Shaping a minibinder against a TIGR02646 family protein

The site on this TIGR02646 family protein from Sedimentisphaera mixes charged side chains, small polar groups and aromatic rings, many of them on loops. A binder must cover the nonpolar surfaces while compensating any polar group that it strips of water. Here a 67-residue minibinder is mutated in successive trials, each judged against the parent sequence, meaning the best design so far. Every structure and every effect on binding is a computer prediction, not a measurement.

Target sequence: MSPQDFERWKRGSSSANWSDFTKLEEICRNLKNSLSQEQKGNCCYCEKKNDCQNSRDSHVEHLLPRSKYPQKTFAYDNLLLSCNFSDSCGFSKGNTCIPVAPTDPDCEKRFTYTGDGQVIPADPEDSNAEKTIKILGLNSKRLIDNRRSIIRELAKACPDYISSAAENCNEWYKGFYTVIKYVEKKL

Starting binder sequence: MKLTAEEAVKKALEAAENGEGWDQIEGVLSMIDDKEAKKLKVEAMKEATEEGLTALELVERFKKKLQ

A model of the two together, with the target as the first chain:
């Protein structure tokens, strides 16, 4: 839910740009907290846990980029939090638009995993899911290695342990909820 | 427009500190005109991919190579 101080500021600030906004420390902090809570403390694209208040760890991501959609710069439904890795996610996306957005209601159903940690379209004919994977760099070596490690460990575990891992994914695995759910379903 | 490598690194770090998207950071780094600095940027980008670095770590690695 969009913070009230952010919405109030928007009504009074018809000509501000993003740089003007980021100087408003309290409003910007509250916005980041709201986005992070909606994303359960994770990157909107790869689901790795991040610190929404640490600019070295995350940034506010414009789903529709500012360069192409300046009118969406302050639209709350266009704002997300992305990790700062150079090989994936917001950095890999840049100024492009992705055909399958993380805000889409059935987004996660369009993707699945392989046992070795790759992300693939759930339907092999879903070319938009495949394009989204490529644009977001979701099969970077770093992410494949992270997901493979989780899958390999949990494949040896009992169902109760895997359920607990899903509930505690940020503490146990630094995120990656849908990877854990993938393993749980394979039981 | 053209920037020295030092100017580009400074702007890239400022953008990251201000929560700017990485499209701004790559755009600034692409304005570097110096041939040797471009070579060092490519080396830093290759290392960032191999090591799984964040974009800030990439810019810091590049800054270190310029020194």

1. The mutation E60L replaces a glutamate in binder helix 4 that forms a salt bridge with target Arg56. It is predicted to be tolerated, with no real change, and the parent sequence stays. Leucine finds no steady partner, which suggests that the salt bridge contributes little, as is common for ion pairs exposed to water.

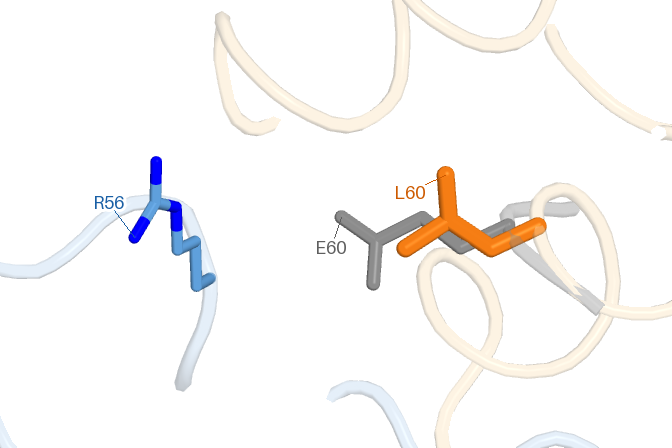
E60L beside target Arg56, with the old side chain in gray, the new one in orange and the target residue in blue. The close-ups each come from a single predicted structure, whose polar contacts are dashed; a bond that most other predictions lack is treated as absent in the text.

2. This trial combines E20D, Q24Y and L56S. The binder's loop residue Glu20 hydrogen-bonds to target Ser19 and pairs with target Arg66, which Gln24 in helix 2 grazes, while Leu56 in helix 4 rests against target Arg56. The set is predicted to be damaging and is dropped. No reliable binding mode emerges, so the cause is uncertain: aspartate may fall short of its partners, or serine may offer too little packing surface.

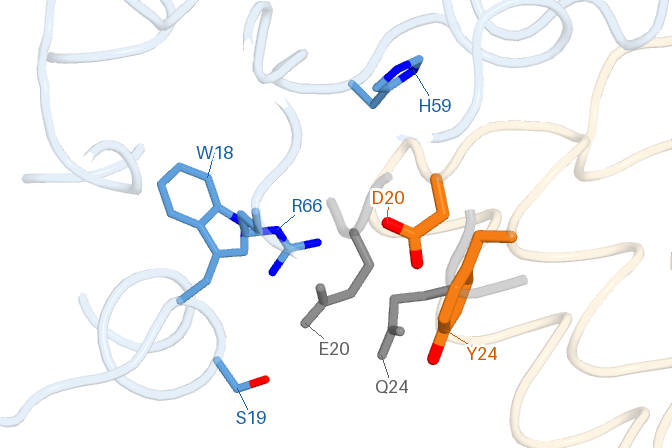
E20D and Q24Y with target Trp18, Ser19, His59 and Arg66.

3. W22Y exchanges aromatic rings in binder helix 2, where tryptophan lies against target Phe91. The mutation is predicted to be strongly advantageous and enters the parent sequence. Tyr22 contacts target Gly94 and Asn95, while binder Glu60 loses its salt bridge. The smaller, hydroxyl-bearing ring probably fits this polar loop better than the bulky indole does.

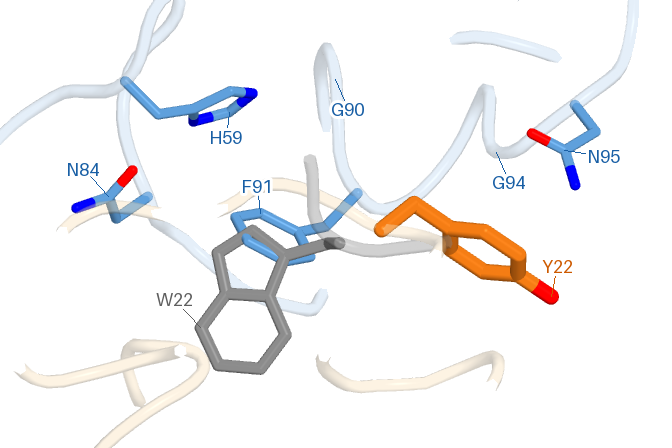
W22Y among target His59, Asn84, Gly90, Phe91, Gly94 and Asn95.

4. T54I alters the binder loop before helix 4, where threonine sits against target Asn84 and Phe85. It is predicted to be severely damaging, and Thr54 stays. The variant cannot be placed on the target with confidence. Isoleucine keeps the branched shape while adding bulk and giving up a hydroxyl, but the contacts do not explain the penalty in this background.

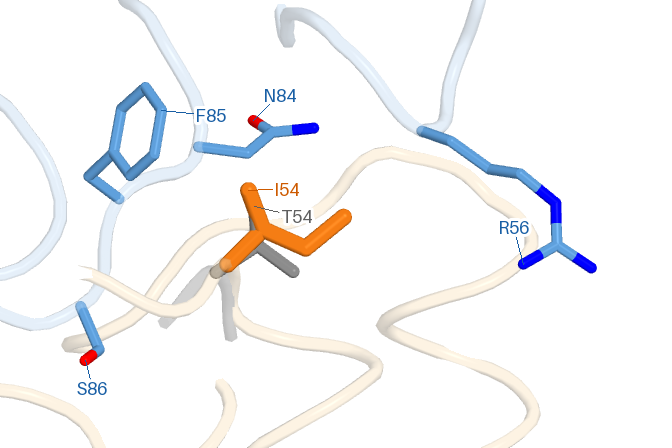
T54I with target Arg56, Asn84, Phe85 and Ser86.

5. Y22K, D23E and I25L all fall in binder helix 2. Tyr22 covers target Gly94 and Asn95, Asp23 hydrogen-bonds to that same asparagine, and Ile25 leans on target Phe91. Predicted to be highly damaging, the combination is discarded. Lys22 shifts to target Phe91 and Ser92, Glu23 only skims the target, and Leu25 still meets Phe91. Binder Glu17 also loses its bonds to target Ser55 and Arg56. Removing the ring may unseat the helix, although no mutation is isolated here.

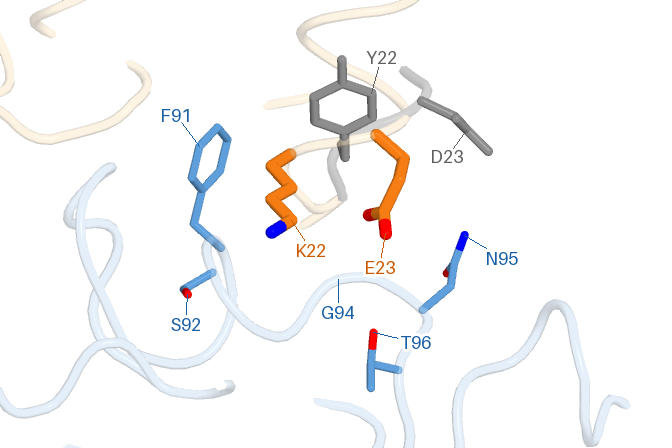
Y22K and D23E with target Phe91, Ser92, Gly94, Asn95 and Thr96.

6. A16I, N18Y, E20Q and L56F are made together. Ala16 and Asn18 in binder helix 1 just reach target Ser55, loop residue Glu20 now has only glancing contacts, including target Thr22 and Arg66, and Leu56 rests on target Arg56. The set is predicted to be strongly advantageous and is carried forward. Ile16 and Phe56 both lie against Arg56, and the Ile16 backbone bonds to Ser55. Tyr18 covers target Thr22 and Lys23, Gln20 meets target Ser19 and hydrogen-bonds to Thr22, and binder Asp23 gains a salt bridge with Arg66. Larger side chains plausibly exploit the hydrocarbon stems of arginine and lysine, but the credit belongs to the group.

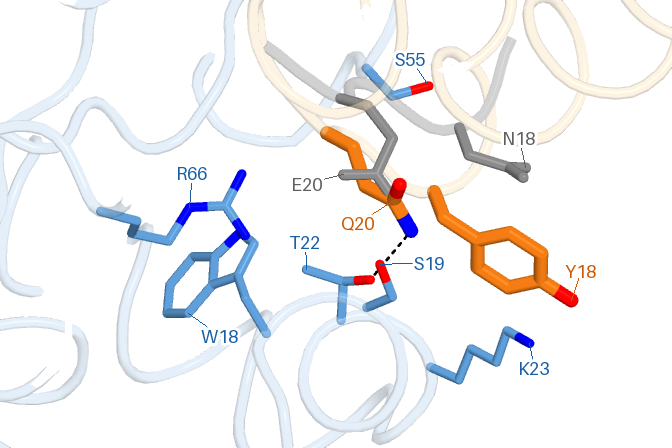
E20Q and N18Y with target Trp18, Ser19, Thr22, Lys23, Ser55 and Arg66.

7. The mutations are E17D, G52A, L53Y and A55S. Glu17 in binder helix 1 bonds to target Ser55 through its backbone and pairs with target Arg56. In the loop, Gly52 skims target Phe85, Asp87 and Arg142, and the Leu53 backbone bonds to target Ser86. Ala55 in helix 4 bonds to the backbone of target Asn84 and touches target Phe91. These changes are predicted to be tolerated, without gain, and are not kept. Ala52 now meets Arg142 and Asp17 loses the salt bridge. The backbone hydrogen bonds all survive, which probably explains the indifference.

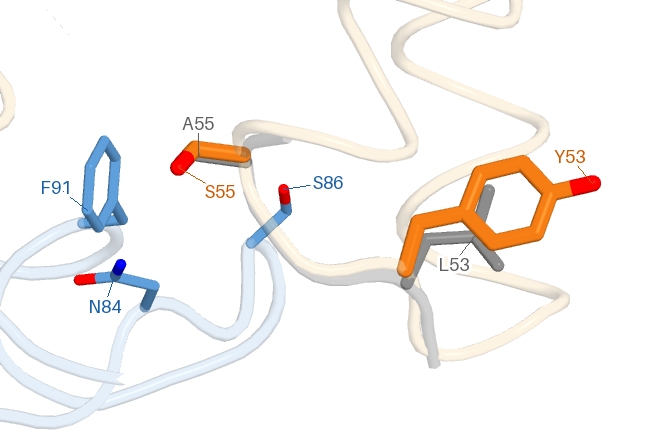
A55S and L53Y with target Asn84, Ser86 and Phe91.

8. This trial joins D23E, T54I and L58A. Binder Asp23 engages target Arg66 and Asn95, Thr54 sits against target Asn84 and Phe85, and Leu58 in helix 4 grazes target Ser86. The result is predicted to be advantageous and becomes the parent sequence. Glu23 lies along target Pro65, Arg66 and Asn95, hydrogen-bonding to target Ser67 and the Arg66 backbone. Ile54 adds contact with target Arg56, while Ala58 remains marginal. Elsewhere, binder Glu14 pairs with target Lys23, and binder Gln20 gains hydrogen bonds to target Trp18 and Ser19. No single mutation can claim the gain. Since T54I is damaging alone in trial 4, its effect appears to depend on the surrounding sequence.

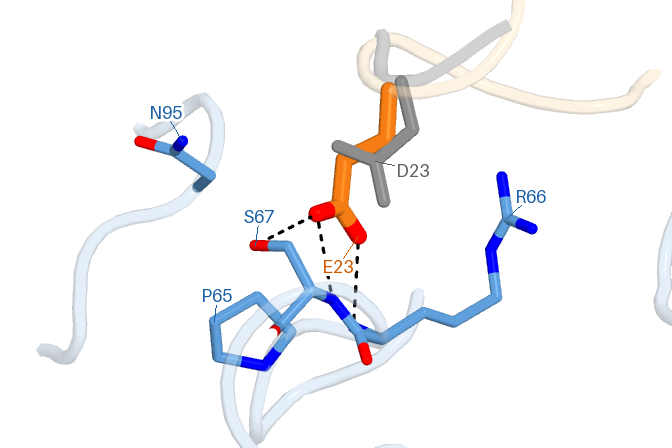
D23E with target Pro65, Arg66, Ser67 and Asn95.

9. E23W, A55N and F56Y each enlarge a binder side chain. Glu23 bonds to the target loop at Arg66 and Ser67, Ala55 meets target Asn84 and Phe91, and Phe56 covers target Arg56. Together they are predicted to be severely damaging, leaving the parent sequence unchanged. No dependable complex is obtained. Tryptophan cannot accept hydrogen bonds as a carboxylate does, and asparagine may crowd the close backbone approach at position 55.

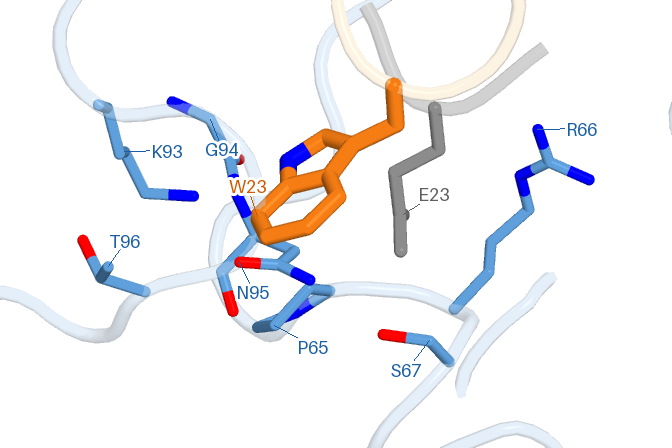
E23W with target Pro65, Arg66, Ser67 and Lys93 through Thr96.

10. Y22M, E23D and A55V change the binder's ring on target Phe91 and Gly94, its carboxylate at target Arg66 and Ser67, and its methyl group beside Phe91. The variant is predicted to be damaging and is set aside. Met22 contacts target His59, Asn84, Gly90 and Phe91, Asp23 pairs with Arg66, and Val55 keeps its backbone bond while adding contact with target Ser86. Binder Ile25, however, leaves Phe91. The new packing may be a poor substitute for that of Tyr22 and Ile25.

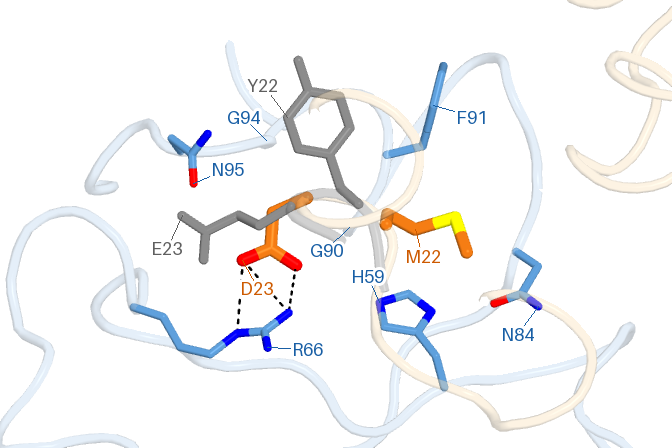
Y22M and E23D with target His59, Arg66, Asn84, Gly90, Phe91, Gly94 and Asn95.

11. A48S adds a hydroxyl in binder helix 3, where alanine only brushes target Ser86. This is predicted to be severely damaging, so alanine stays. The variant has no trustworthy placement, and so faint a contact does not explain the loss. Serine favors helices less than alanine and may disturb the binder's own packing.

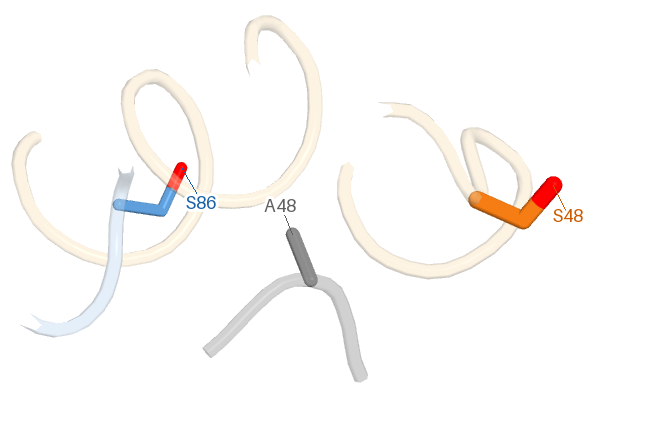
A48S beside target Ser86.

12. Y18R, I25L, I54D and F56Q replace packing residues of the binder. Tyr18 lies on target Thr22 and Lys23, Ile25 on target Phe91, Ile54 on target Arg56, Asn84 and Phe85, and Phe56 on that same arginine. The set is predicted to be damaging and is not adopted. Leu25 and Gln56 keep their partners, and binder Asp54 and Glu57 form salt bridges with Arg56. Yet Arg18 makes only light contact, binder Ile16 leaves Arg56, and binder Glu14 loses Lys23. The new ion pairs apparently do not repay the lost packing, and Lys23 may repel the incoming arginine.

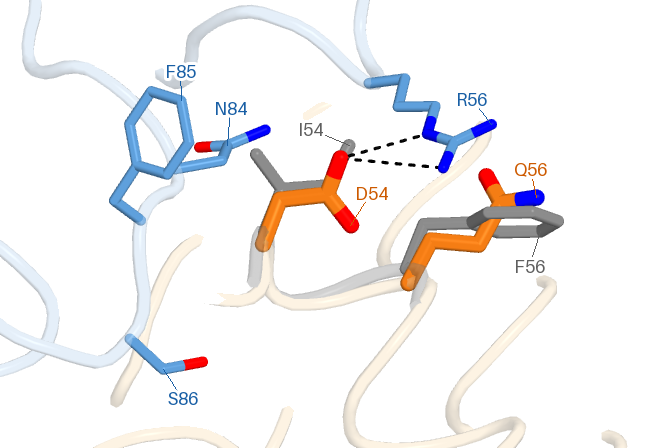
I54D and F56Q with target Arg56, Asn84, Phe85 and Ser86.

13. E17I, Q20N, A48M and T49V are introduced together. The backbone of binder Glu17 bonds to target Ser55, and Gln20 bonds to target Trp18, Ser19 and Thr22. In helix 3, Ala48 brushes target Ser86 and Thr49 meets target Asp87. The combination is predicted to be highly damaging and is rejected. Without a credible complex, explanations are tentative: asparagine may be too short, methionine too large, or valine too nonpolar beside an aspartate.

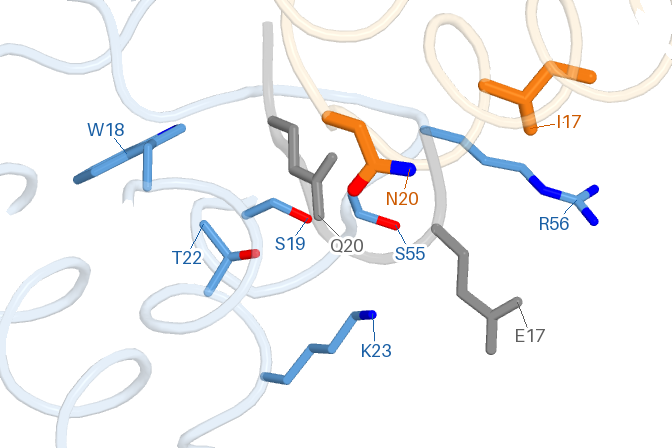
Q20N and E17I with target Trp18, Ser19, Thr22, Lys23, Ser55 and Arg56.

14. This trial makes I16V, G21Y and I54K. Both binder isoleucines touch target Arg56, with Ile54 also on target Asn84 and Phe85, while loop residue Gly21 skims target His59 and Phe91. The mutations are predicted to be severely damaging, and none is kept. The binding mode is unresolved. A ring may not fit where glycine sits, and lysine would bring positive charge close to Arg56.

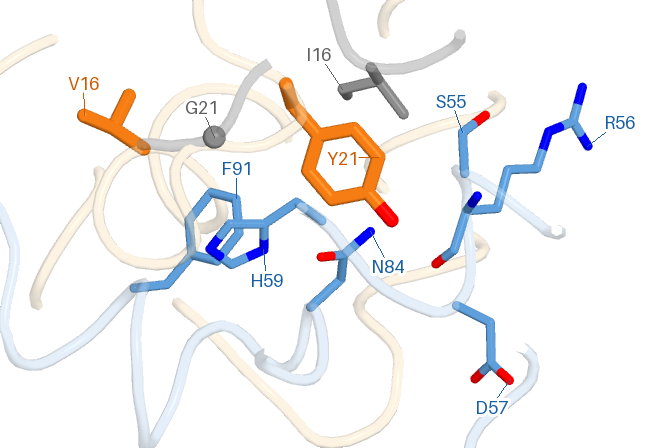
G21Y and I16V with target Ser55, Arg56, Asp57, His59, Asn84 and Phe91.

15. Y18N, Y22L and E23T shorten binder side chains that contact, respectively, target Thr22 and Lys23, target Phe91 and Gly94, and target Pro65 through Ser67 along with Asn95. The outcome is predicted to be strongly damaging, and the parent sequence stands. Asn18 scarcely reaches Thr22, Leu22 settles on target His59 and Phe91, and Thr23 retains only Asn95. Despite some new contacts elsewhere, losing the rings and the carboxylate probably leaves too much of the site unengaged.

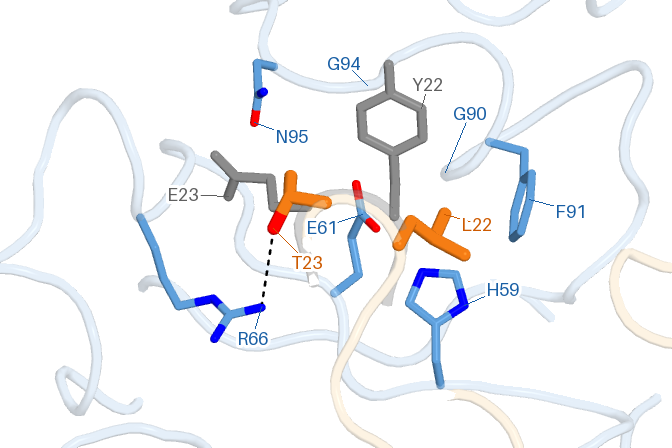
E23T and Y22L with target His59, Glu61, Arg66, Gly90, Phe91, Gly94 and Asn95.

16. E23D removes a methylene from the binder glutamate that contacts target Pro65, Arg66, Ser67 and Asn95. It is predicted to be tolerated, essentially neutral, and Glu23 stays. Aspartate trades those contacts for a salt bridge with Arg66, and binder Tyr22 regains Asn95, while binder Glu14 and Gln20 lose the bonds gained in trial 8. Either acid seems to serve, which points to Y22M or A55V as the likelier liability in trial 10.

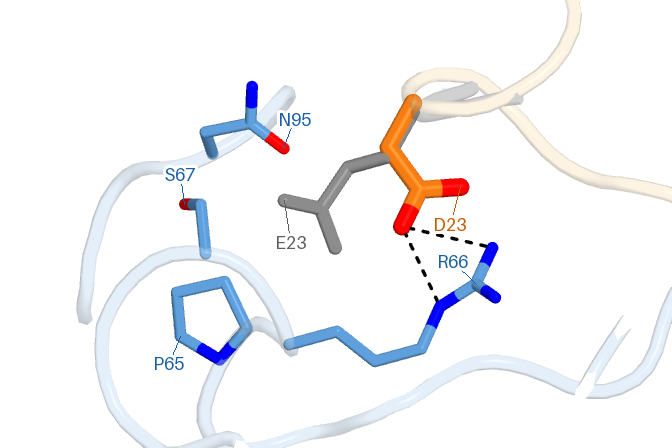
E23D with target Pro65, Arg66, Ser67 and Asn95.

17. The mutations are Q20V, A48T, G52L and F56V. Binder Gln20 bonds to target Trp18, Ser19 and Thr22, Ala48 and Gly52 lightly touch the target loop around Ser86, and Phe56 covers target Arg56. Predicted to be severely damaging, the set is discarded. No convincing complex results. Valine lacks both the amide of glutamine and the broad face of phenylalanine, and added bulk at positions 48 and 52 may strain the binder, but these causes cannot be separated.

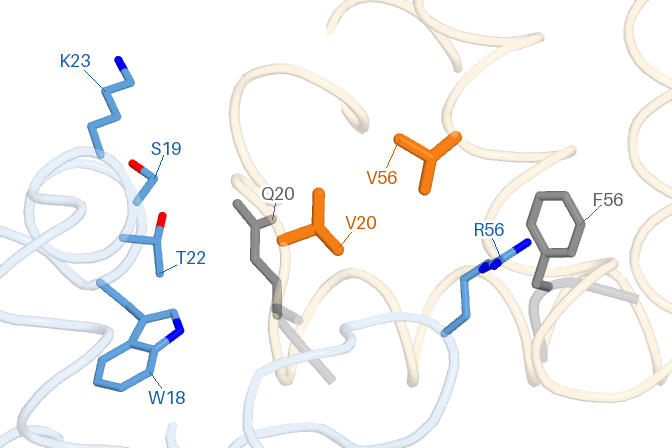
Q20V and F56V with target Trp18, Ser19, Thr22, Lys23 and Arg56.

The best design overall is that of trial 8, carrying A16I, N18Y, E20Q, W22Y, D23E, T54I, L56F and L58A. Together these are predicted to be strongly advantageous over the start, and the interface is modelled with confidence.

Final binder sequence: MKLTAEEAVKKALEAIEYGQGYEQIEGVLSMIDDKEAKKLKVEAMKEATEEGLIAFEAVERFKKKLQ

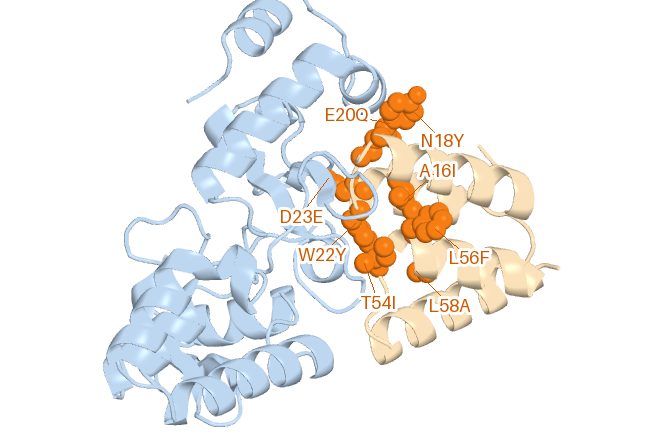
The whole final complex, with the target in pale blue, the binder in pale orange and side chains that differ from the start as orange spheres.

The predictions favor a binder that lays nonpolar side chains against the target's basic residues: Ile16, Ile54 and Phe56 around target Arg56, and Tyr18 over target Thr22 and Lys23. These are supported as a group, and Ile54 depends on context. Tyrosine at binder position 22 is the one individually demonstrated gain, meeting target Gly94 and joining Ile25 on target Phe91. For polar contacts, the predictions favor glutamine at position 20, facing target Ser19 and Thr22, and either acid at position 23, facing target Arg66. Backbone hydrogen bonds tie binder positions 16 and 17 to target Ser55, position 53 to target Ser86 and position 55 to target Asn84, with some side-chain freedom at 17, 53 and 55.

The predictions argue against replacing binder Ala48, even with serine. Less directly, because the evidence comes from combined mutations, they disfavor bulk at Gly21, loss of the rings at 18, 22 and 56, removal of the acid at 23, and trading the packing around target Arg56 for salt bridges.